Designing a nanobody against a Pseudoteredinibacter ferredoxin subunit

A tyrosine on a strand, lying near a helical leucine, gave this binding site an aromatic landmark. The target was the nitrite reductase/ring-hydroxylating ferredoxin subunit of Pseudoteredinibacter, possibly a single domain of it, and the binder was a 125-residue nanobody. Every structure and every verdict on binding below came from computation, and none was measured.

Target sequence: MAFYPLIKLHQLVDGYRASFRIAGREILLIQENGRSYLLDARCPHAGRSLAHGSCDGQILRCPAHGMGFRLSDLQCVEQPSLRLSRYPLAYDGDTLGIEL

Starting binder: QVQLVESGGGSVQAGGSLRLSCAASGNVRSLFRMGWFRQGPGKEREGVASIGLKDDSTYYTDSVKGRFTISQDNAKNTIYLQMNSLKPEDTAMYFCAGMDLPRDPDGVPILQTYWGRGTQVTVSS

In silico complex, binder last:
Amino acid sequence: MAFYPLIKLHQLVDGYRASFRIAGREILLIQENGRSYLLDARCPHAGRSLAHGSCDGQILRCPAHGMGFRLSDLQCVEQPSLRLSRYPLAYDGDTLGIEL
Amino acid sequence: QVQLVESGGGSVQAGGSLRLSCAASGNVRSLFRMGWFRQGPGKEREGVASIGLKDDSTYYTDSVKGRFTISQDNAKNTIYLQMNSLKPEDTAMYFCAGMDLPRDPDGVPILQTYWGRGTQVTVSS
């Protein structure tokens, strides 16, 4: 297990979105309505990156085929068998990170 | 749930001082960090200072170092921001934030930030 720093907590406000390449993975950090999620950026439907997808604060939509994923449970609205992968958040002092 | 209530804002002339307070109530034992963000007219909300509730580690944005001091009183679940040598550029709505790392229904830690309503600080030249 190694800690990979992503962002200082003082930079993290609602509406924040950024992608990171960590250990060969594209990881999406998104904060909406006071909640932050650390997601695999690859859409499970067609493999396109979600980094450029639209988000209305509740549903993140893949730009390829428009598949919508609810931030609350990460399930696809159109195909409930599809679900985004997420990573556990960790912190070290004032730094938010991921342990892989 | 956590509720945050700010106080201590007001108007002051440049060079003056103010002390902000933020009292936390509710499930406060789960918070690991609290701090202050501010939003000036036409600007994005930005972090100002924060303090780790368990380790007392502090952070300050560069523009306030040496002028602002964050502290906590664990017995009262309250943080303070002592603001000295205030400048007109410090004029903003100041928001208290509390941060928690709860688990979602699948047991995965996520970051939850709770926001206060804000308290206005106005610094005139």
């Amino acid at each position: 297990m190694a800690f990979y720093p992503l962002i200082k907590l003082h930079q993290l406000v609602d509406g924040y979105r950024a992608s990171f390449r960590i250990a060969g993975r594209e990881i999406l950090l998104i904060q909406e309505n006071g909640r932050s999620y650390l997601l695999d950026a690859r859409c499970p439907h067609a493999g396109r990156s979600l980094a450029h997808g639209s988000c209305d604060g509740q549903i993140l939509r893949c730009p390829a085929h428009g598949m919508g994923f609810r931030l609350s449970d990460l399930q696809c609205v159109e195909q409930p068998s599809l679900r985004l992968s997420r990573y556990p958040l960790a912190y070290d002092g004032d730094t938010l990170g991921i342990e892989l | 749930q956590v509720q945050l209530v700010e106080s201590g804002g007001g108007s002051v002339q440049a060079g003056g001082s103010l002390r902000l307070s933020c009292a936390a109530s509710g499930n406060v034992r789960s918070l690991f960090r609290m701090g202050w963000f501010r939003q000036g007219p036409g600007k994005e909300r930005e972090g100002v200072a924060s303090i780790g509730l368990k380790d007392d580690s502090t952070y300050y944005t560069d523009s306030v170092k040496g002028r602002f001091t964050i502290s906590q009183d664990n017995a009262k679940n309250t943080i303070y921001l002592q603001m000295n040598s205030l400048k007109p550029e410090d004029t903003a709505m100041y928001f208290c934030a509390g941060m928690d790392l709860p688990r979602d229904p699948d047991g995965v830690p996520i970051l939850q930030t709770y926001w206060g309503r804000g308290t206005q600080v106005t610094v005139s030249s």

Residues are numbered sequentially along each chain, without an antibody numbering scheme. At the start, the binder's CDR1 touched that tyrosine and leucine, target Y91 and L9, while CDR2 and the framework met target H10 and V13. The long CDR3 made backbone hydrogen bonds to target G34, S36 and L89. Each variant was built on the best design so far, called the baseline, and compared with it.

Variant 1. D55Q+Q112T changed binder D55 in CDR2, which had no lasting target contact, and Q112 in CDR3, which hydrogen-bonded to target R35 and the G34 backbone. Adding the pair was predicted to weaken binding, and it was dropped. Q55 remained unengaged, T112 only grazed its partners, and binder P109 lost its backbone bond to target L89. Threonine probably lacked glutamine's reach, although neither edit was tested alone.

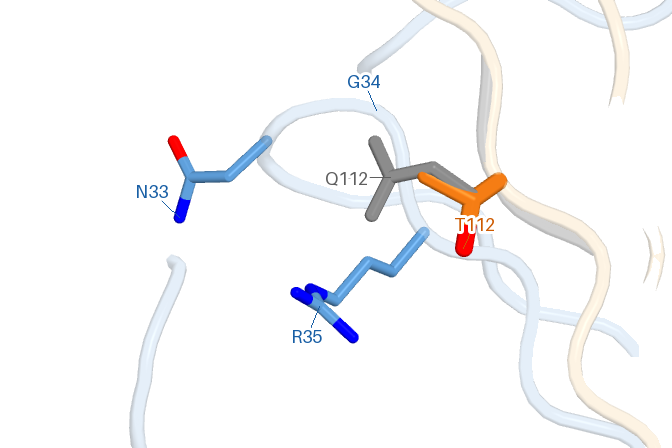
Q112T beside target N33, G34 and R35, with the old side chain gray, the new one orange and target residues blue. Here and below, any dashes link polar atoms that lie close in one sampled model; a bond that most other predictions lack is treated as absent in the text.

Variant 2. S57D replaced a CDR2 serine that made no steady contact with the target. The binder bearing it was predicted to engage more tightly and became the baseline. D57 lay near target D94, a like charge that would ordinarily repel it, so the contacts did not explain the gain.

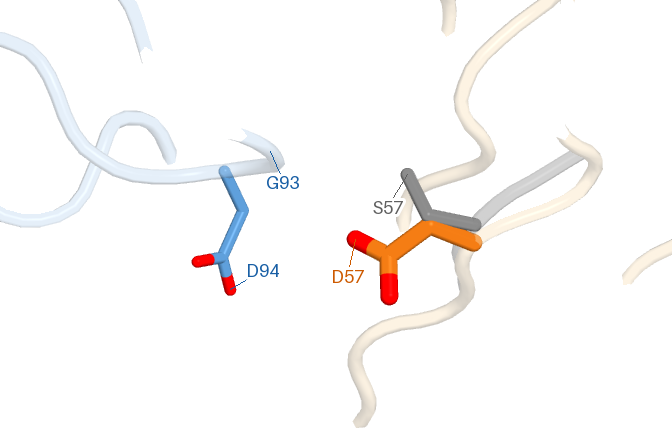
S57D with target G93 and D94.

Variant 3. R33K+L111I altered binder R33 in CDR1, which lay against target D94 and hydrogen-bonded to the G93 backbone, and L111 in CDR3, which packed against target L9, L12 and S36. When assessed, the variant was predicted to fall far short of the baseline and was discarded. K33 touched L9 and formed a salt bridge with D94. I111 kept the backbone bond to S36 but exchanged leucine's packing partners for target L89. Branching nearer the backbone may have spoiled the fit, though this variant could not separate the edits.

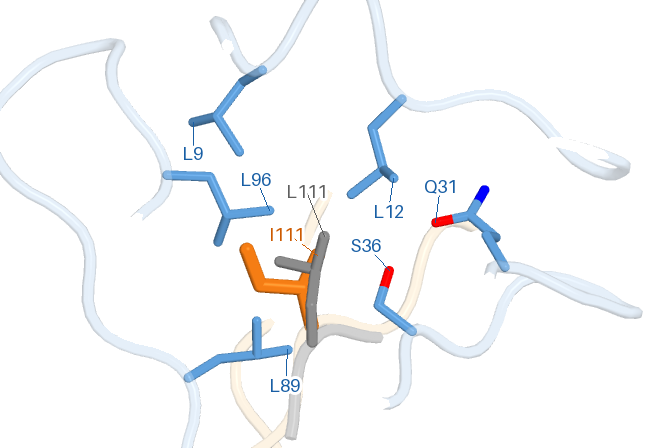
L111I with target L9, L12, Q31, S36, L89 and L96.

Variant 4. F32L removed a CDR1 aromatic ring that rested on target L9 and Y91. With this edit, predicted binding weakened, and F32 was retained. Leucine reached only Y91, and binder L101 lost contact with target L89. The broader ring seemed necessary to span L9 and Y91.

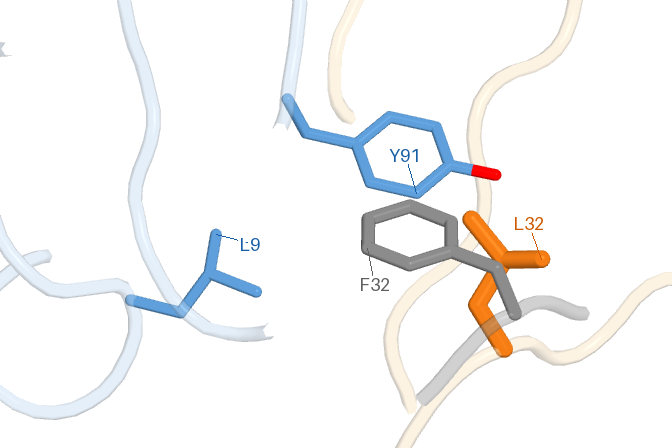
F32L with target L9 and Y91.

Variant 5. V108R replaced a CDR3 valine packed against target R86 and P88. It left the nanobody a weaker predicted binder and was rejected. Arginine hydrogen-bonded to the R86 backbone but lost the packing, and the backbone bond from binder P109 to target L89 also disappeared. A long, charged side chain apparently served this surface less well than a compact, nonpolar one.

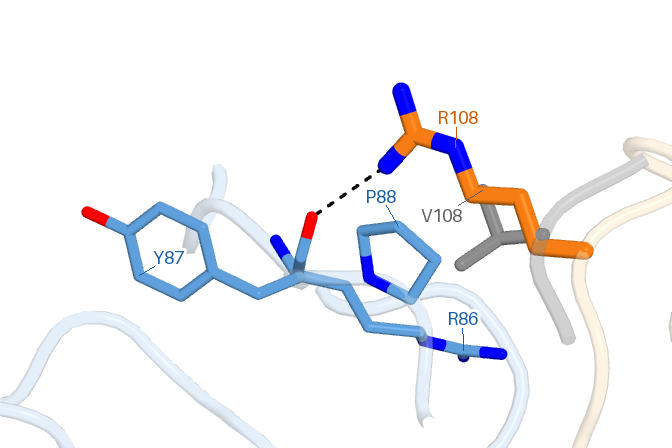
V108R with target R86, Y87 and P88.

Variant 6. R33K, now alone, again changed the binder arginine that contacted target G93 and D94. Adding it was expected to weaken binding, so the baseline stood. Lysine shifted to target L9 and Y91, hydrogen-bonding to the latter, while binder L111 lost its packing on L9. The shift may have disturbed that hydrophobic patch. The loss was smaller than in variant 3, suggesting that L111I had carried a cost of its own.

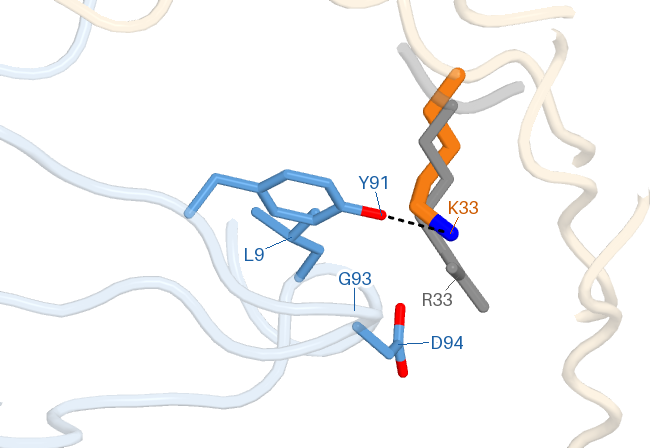
R33K with target L9, Y91, G93 and D94.

Variant 7. Y59R replaced a CDR2 tyrosine that hydrogen-bonded to target H10 and packed against H10 and D94. The binder bearing it was predicted to engage far less tightly and was set aside. Arginine gained a salt bridge with D94 but abandoned H10 and approached the like charge of target K8. Binder W115 also lost its packing on target V13. The ion pair evidently could not offset the repulsion and lost packing.

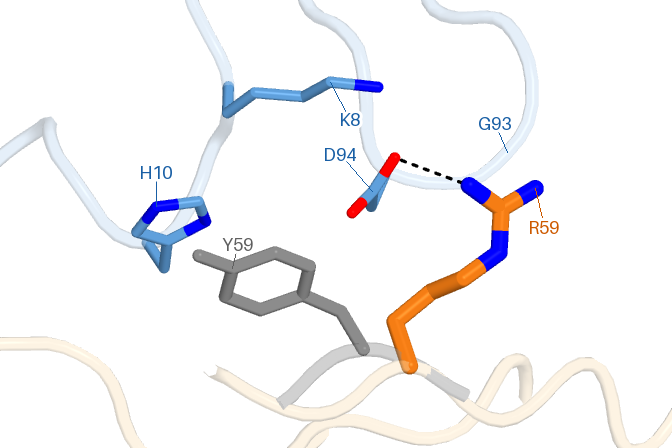
Y59R with target K8, H10, G93 and D94.

Variant 8. L111P changed the CDR3 leucine that packed against target L9, L12 and S36 and shared a backbone hydrogen bond with S36. On assessment, it was predicted to underperform the baseline by a wide margin and was discarded. No reliable bound structure emerged, so its contacts could not be read. Proline lacks both a backbone NH and leucine's reach, and either deficit could have mattered.

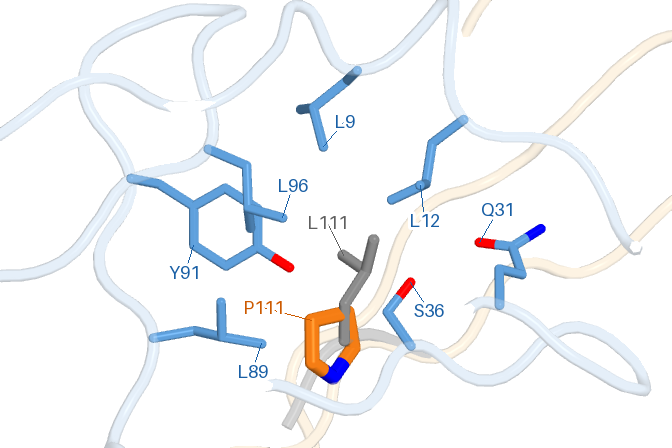
L111P with target L9, L12, Q31, S36, L89, Y91 and L96.

Variant 9. L101I+I110T changed two CDR3 residues: L101, which packed against target L89 and Y91, and I110, which lay against target R35. With the pair, predicted binding improved, and both edits entered the baseline. I101 kept only Y91, T110 hydrogen-bonded to R35, and binder Y59 lost its packing on target D94. A hydroxyl may have suited the arginine better than a hydrocarbon did, but the gain could not be assigned to either edit.

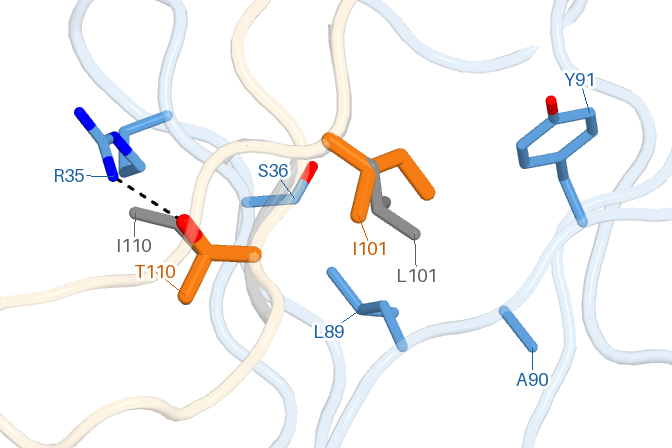
L101I+I110T with target R35, S36, L89, A90 and Y91.

Variant 10. P109G replaced a CDR3 proline that packed against target P88 and made a backbone hydrogen bond with L89. It left a weaker predicted binder and was not kept. Glycine preserved the bond but lost the packing. Binder D104 gained a salt bridge with target R35, while binder D106 lost its bridge to target R83. Removing the ring probably loosened the loop as well as uncovering P88.

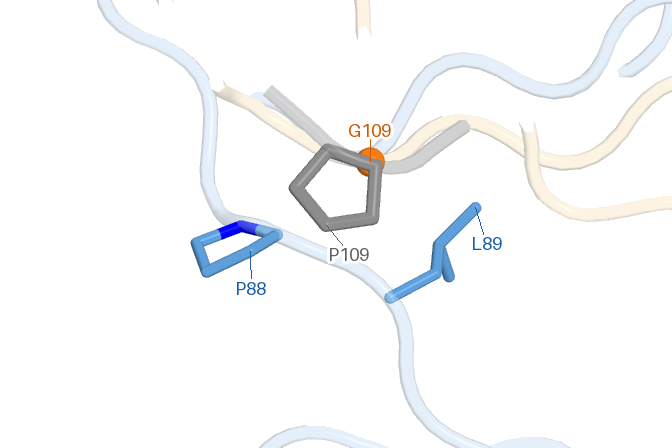
P109G with target P88 and L89.

Variant 11. M99Y replaced a CDR3 methionine that touched target L9. Adding it was predicted to tighten binding, and it was carried forward. Tyrosine packed against the same leucine and gained no new partner. Its flat, rigid ring may have covered L9 better than the flexible methionine had.

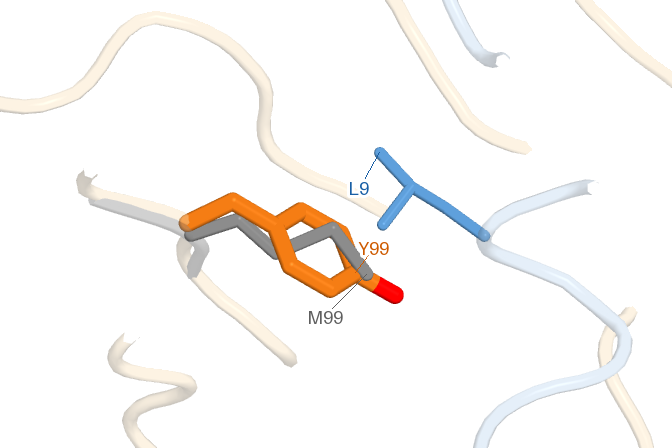
M99Y with target L9.

Variant 12. V108R was tried on the updated baseline, where binder V108 still rested on target R86 and P88. The binder bearing it was predicted to engage less tightly, and valine stayed. This time arginine kept the P88 contact while bonding to the R86 backbone, but binder D106 lost its salt bridge with R86. An added positive charge may have unsettled the contacts around that target arginine.

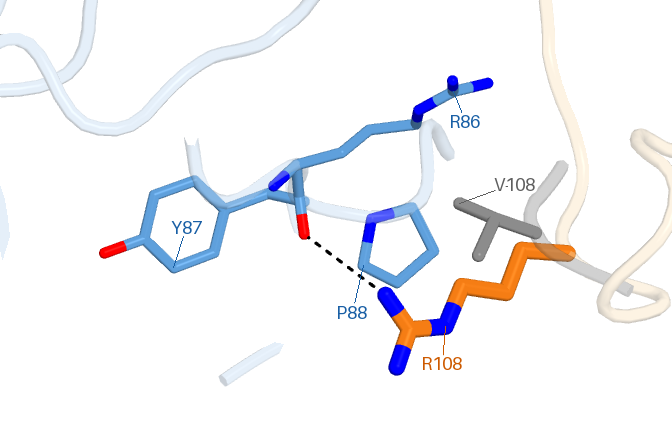
V108R on the updated baseline, with target R86, Y87 and P88.

Variant 13. T113I changed a CDR3 threonine that packed against target G34 and shared a backbone hydrogen bond with it. Once assessed, it was predicted to underperform the baseline and was dropped. Isoleucine kept the bond but packed against target L12 instead, and binder Y99 gained a hydrogen bond to the target L9 backbone. These contacts did not clearly explain the loss, although a small, uncharged side chain may have fitted better beside G34.

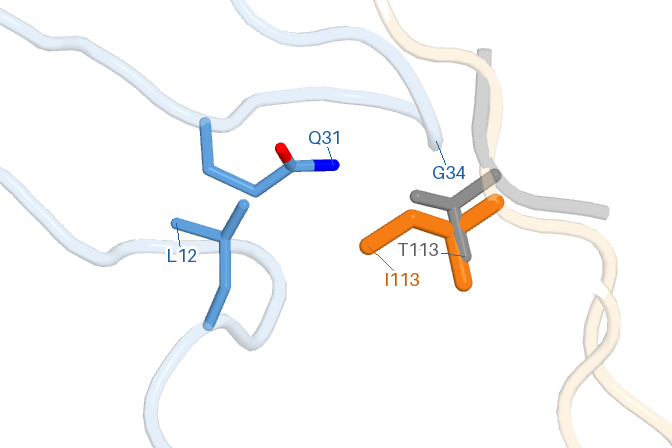
T113I with target L12, Q31 and G34.

Variant 14. F32L was revisited, with the binder's CDR1 phenylalanine still spanning target L9 and Y91. With the edit, predicted binding weakened, and it was again rejected. Leucine once more reached only Y91, and no other contact changed, which strengthened the inference that the ring's hold on L9 mattered.

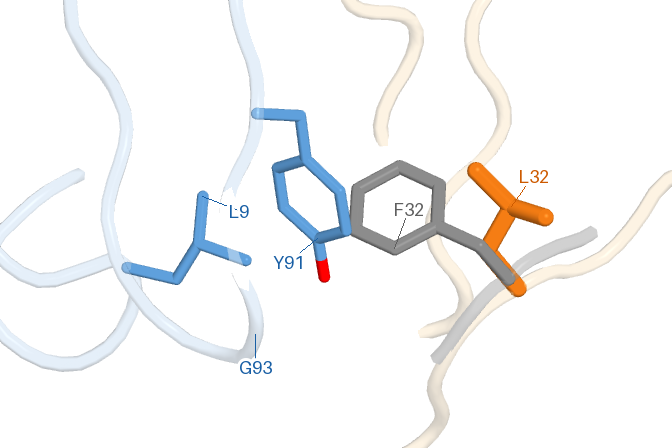
F32L on the updated baseline, with target L9, Y91 and G93.

Variant 15. R33M removed the charge from the CDR1 residue lying against target D94. It left a binder predicted to be about equally good, and the baseline was unchanged. Methionine kept the D94 contact, while binder Y59 moved from target H10 to G93 and D94. Given the lysine result, staying against D94 and clear of L9 seemed more important at position 33 than carrying a positive charge. Y59 could apparently also accept different partners.

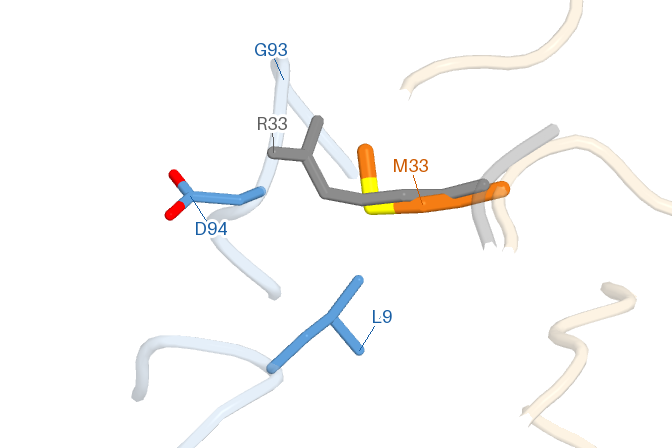
R33M with target L9, G93 and D94.

Variant 16. V108D put an acid in place of the CDR3 valine that packed against target R86 and P88. Adding it was expected to weaken binding, and it was discarded. Aspartate touched only P88 and formed no salt bridge with R86, while binder D57 again lay close to target D94. Since either charge had fared worse than valine, nonpolar packing was probably this position's role.

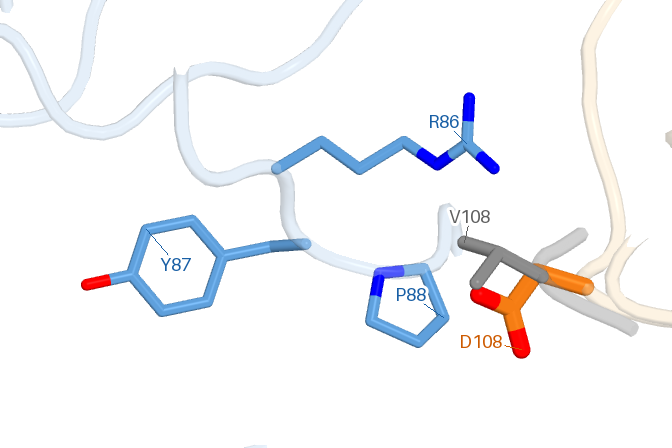
V108D with target R86, Y87 and P88.

Variant 17. T113D introduced a charge at the CDR3 threonine beside target G34. The binder bearing it was predicted to engage far less tightly and was rejected. Aspartate kept the G34 contacts and added a hydrogen bond to target Q31. Elsewhere, however, binder F37, Y59 and V108 lost their respective contacts with target V13, H10 and P88, in Y59's case the hydrogen bond. Accommodating an acid without a countercharge may have shifted the whole binder.

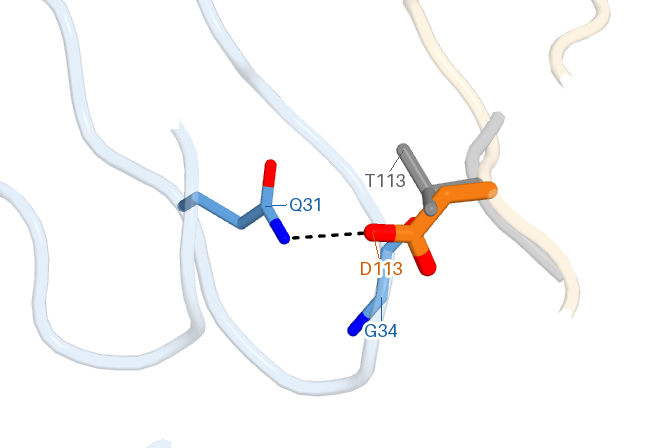
T113D with target Q31 and G34.

The best design was variant 11, carrying S57D+M99Y+L101I+I110T. It was predicted to bind far better than the starting nanobody, although its modelled interface was only moderately certain.

Final binder: QVQLVESGGGSVQAGGSLRLSCAASGNVRSLFRMGWFRQGPGKEREGVASIGLKDDDTYYTDSVKGRFTISQDNAKNTIYLQMNSLKPEDTAMYFCAGYDIPRDPDGVPTLQTYWGRGTQVTVSS

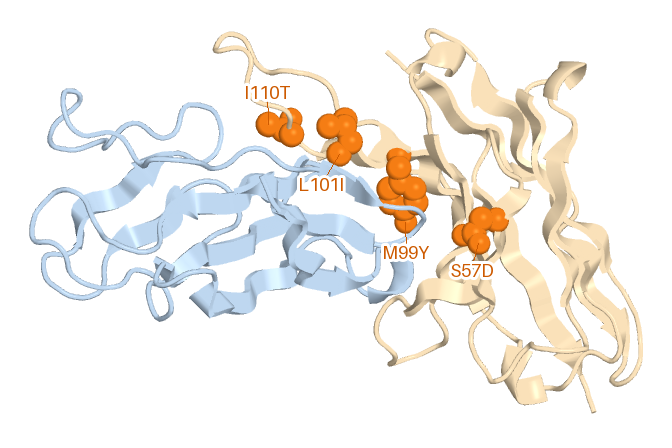
The final complex, with the target pale blue, the binder pale orange and the side chains that differ from the start shown as orange spheres.

For this target, the predictions favored close nonpolar coverage of L9 and Y91, supplied by aromatic rings at binder positions 32 and 99 and by leucine at 111. They favored V108 and P109 against target P88, and a small, uncharged T113 beside target G34, along a CDR3 that kept its backbone bonds to target G34, S36 and L89. Tyrosine was preferred to arginine at binder position 59, near target H10, while position 33 accepted arginine or methionine. Binder D57 was favored for unclear reasons, and I101 and T110 only as a pair. Glutamine's reach at 112 probably helped. The binder's D104 and D106, facing target R83 and R86, and its framework F37, R45 and W115, around target V13, also formed part of the interface but were never varied.

The predictions argued against leucine at binder position 32, lysine at 33, either charge at 108, glycine at 109, proline and probably isoleucine at 111, and added bulk or an acid at 113. A new hydrogen bond or salt bridge was generally a poor trade when it cost existing packing.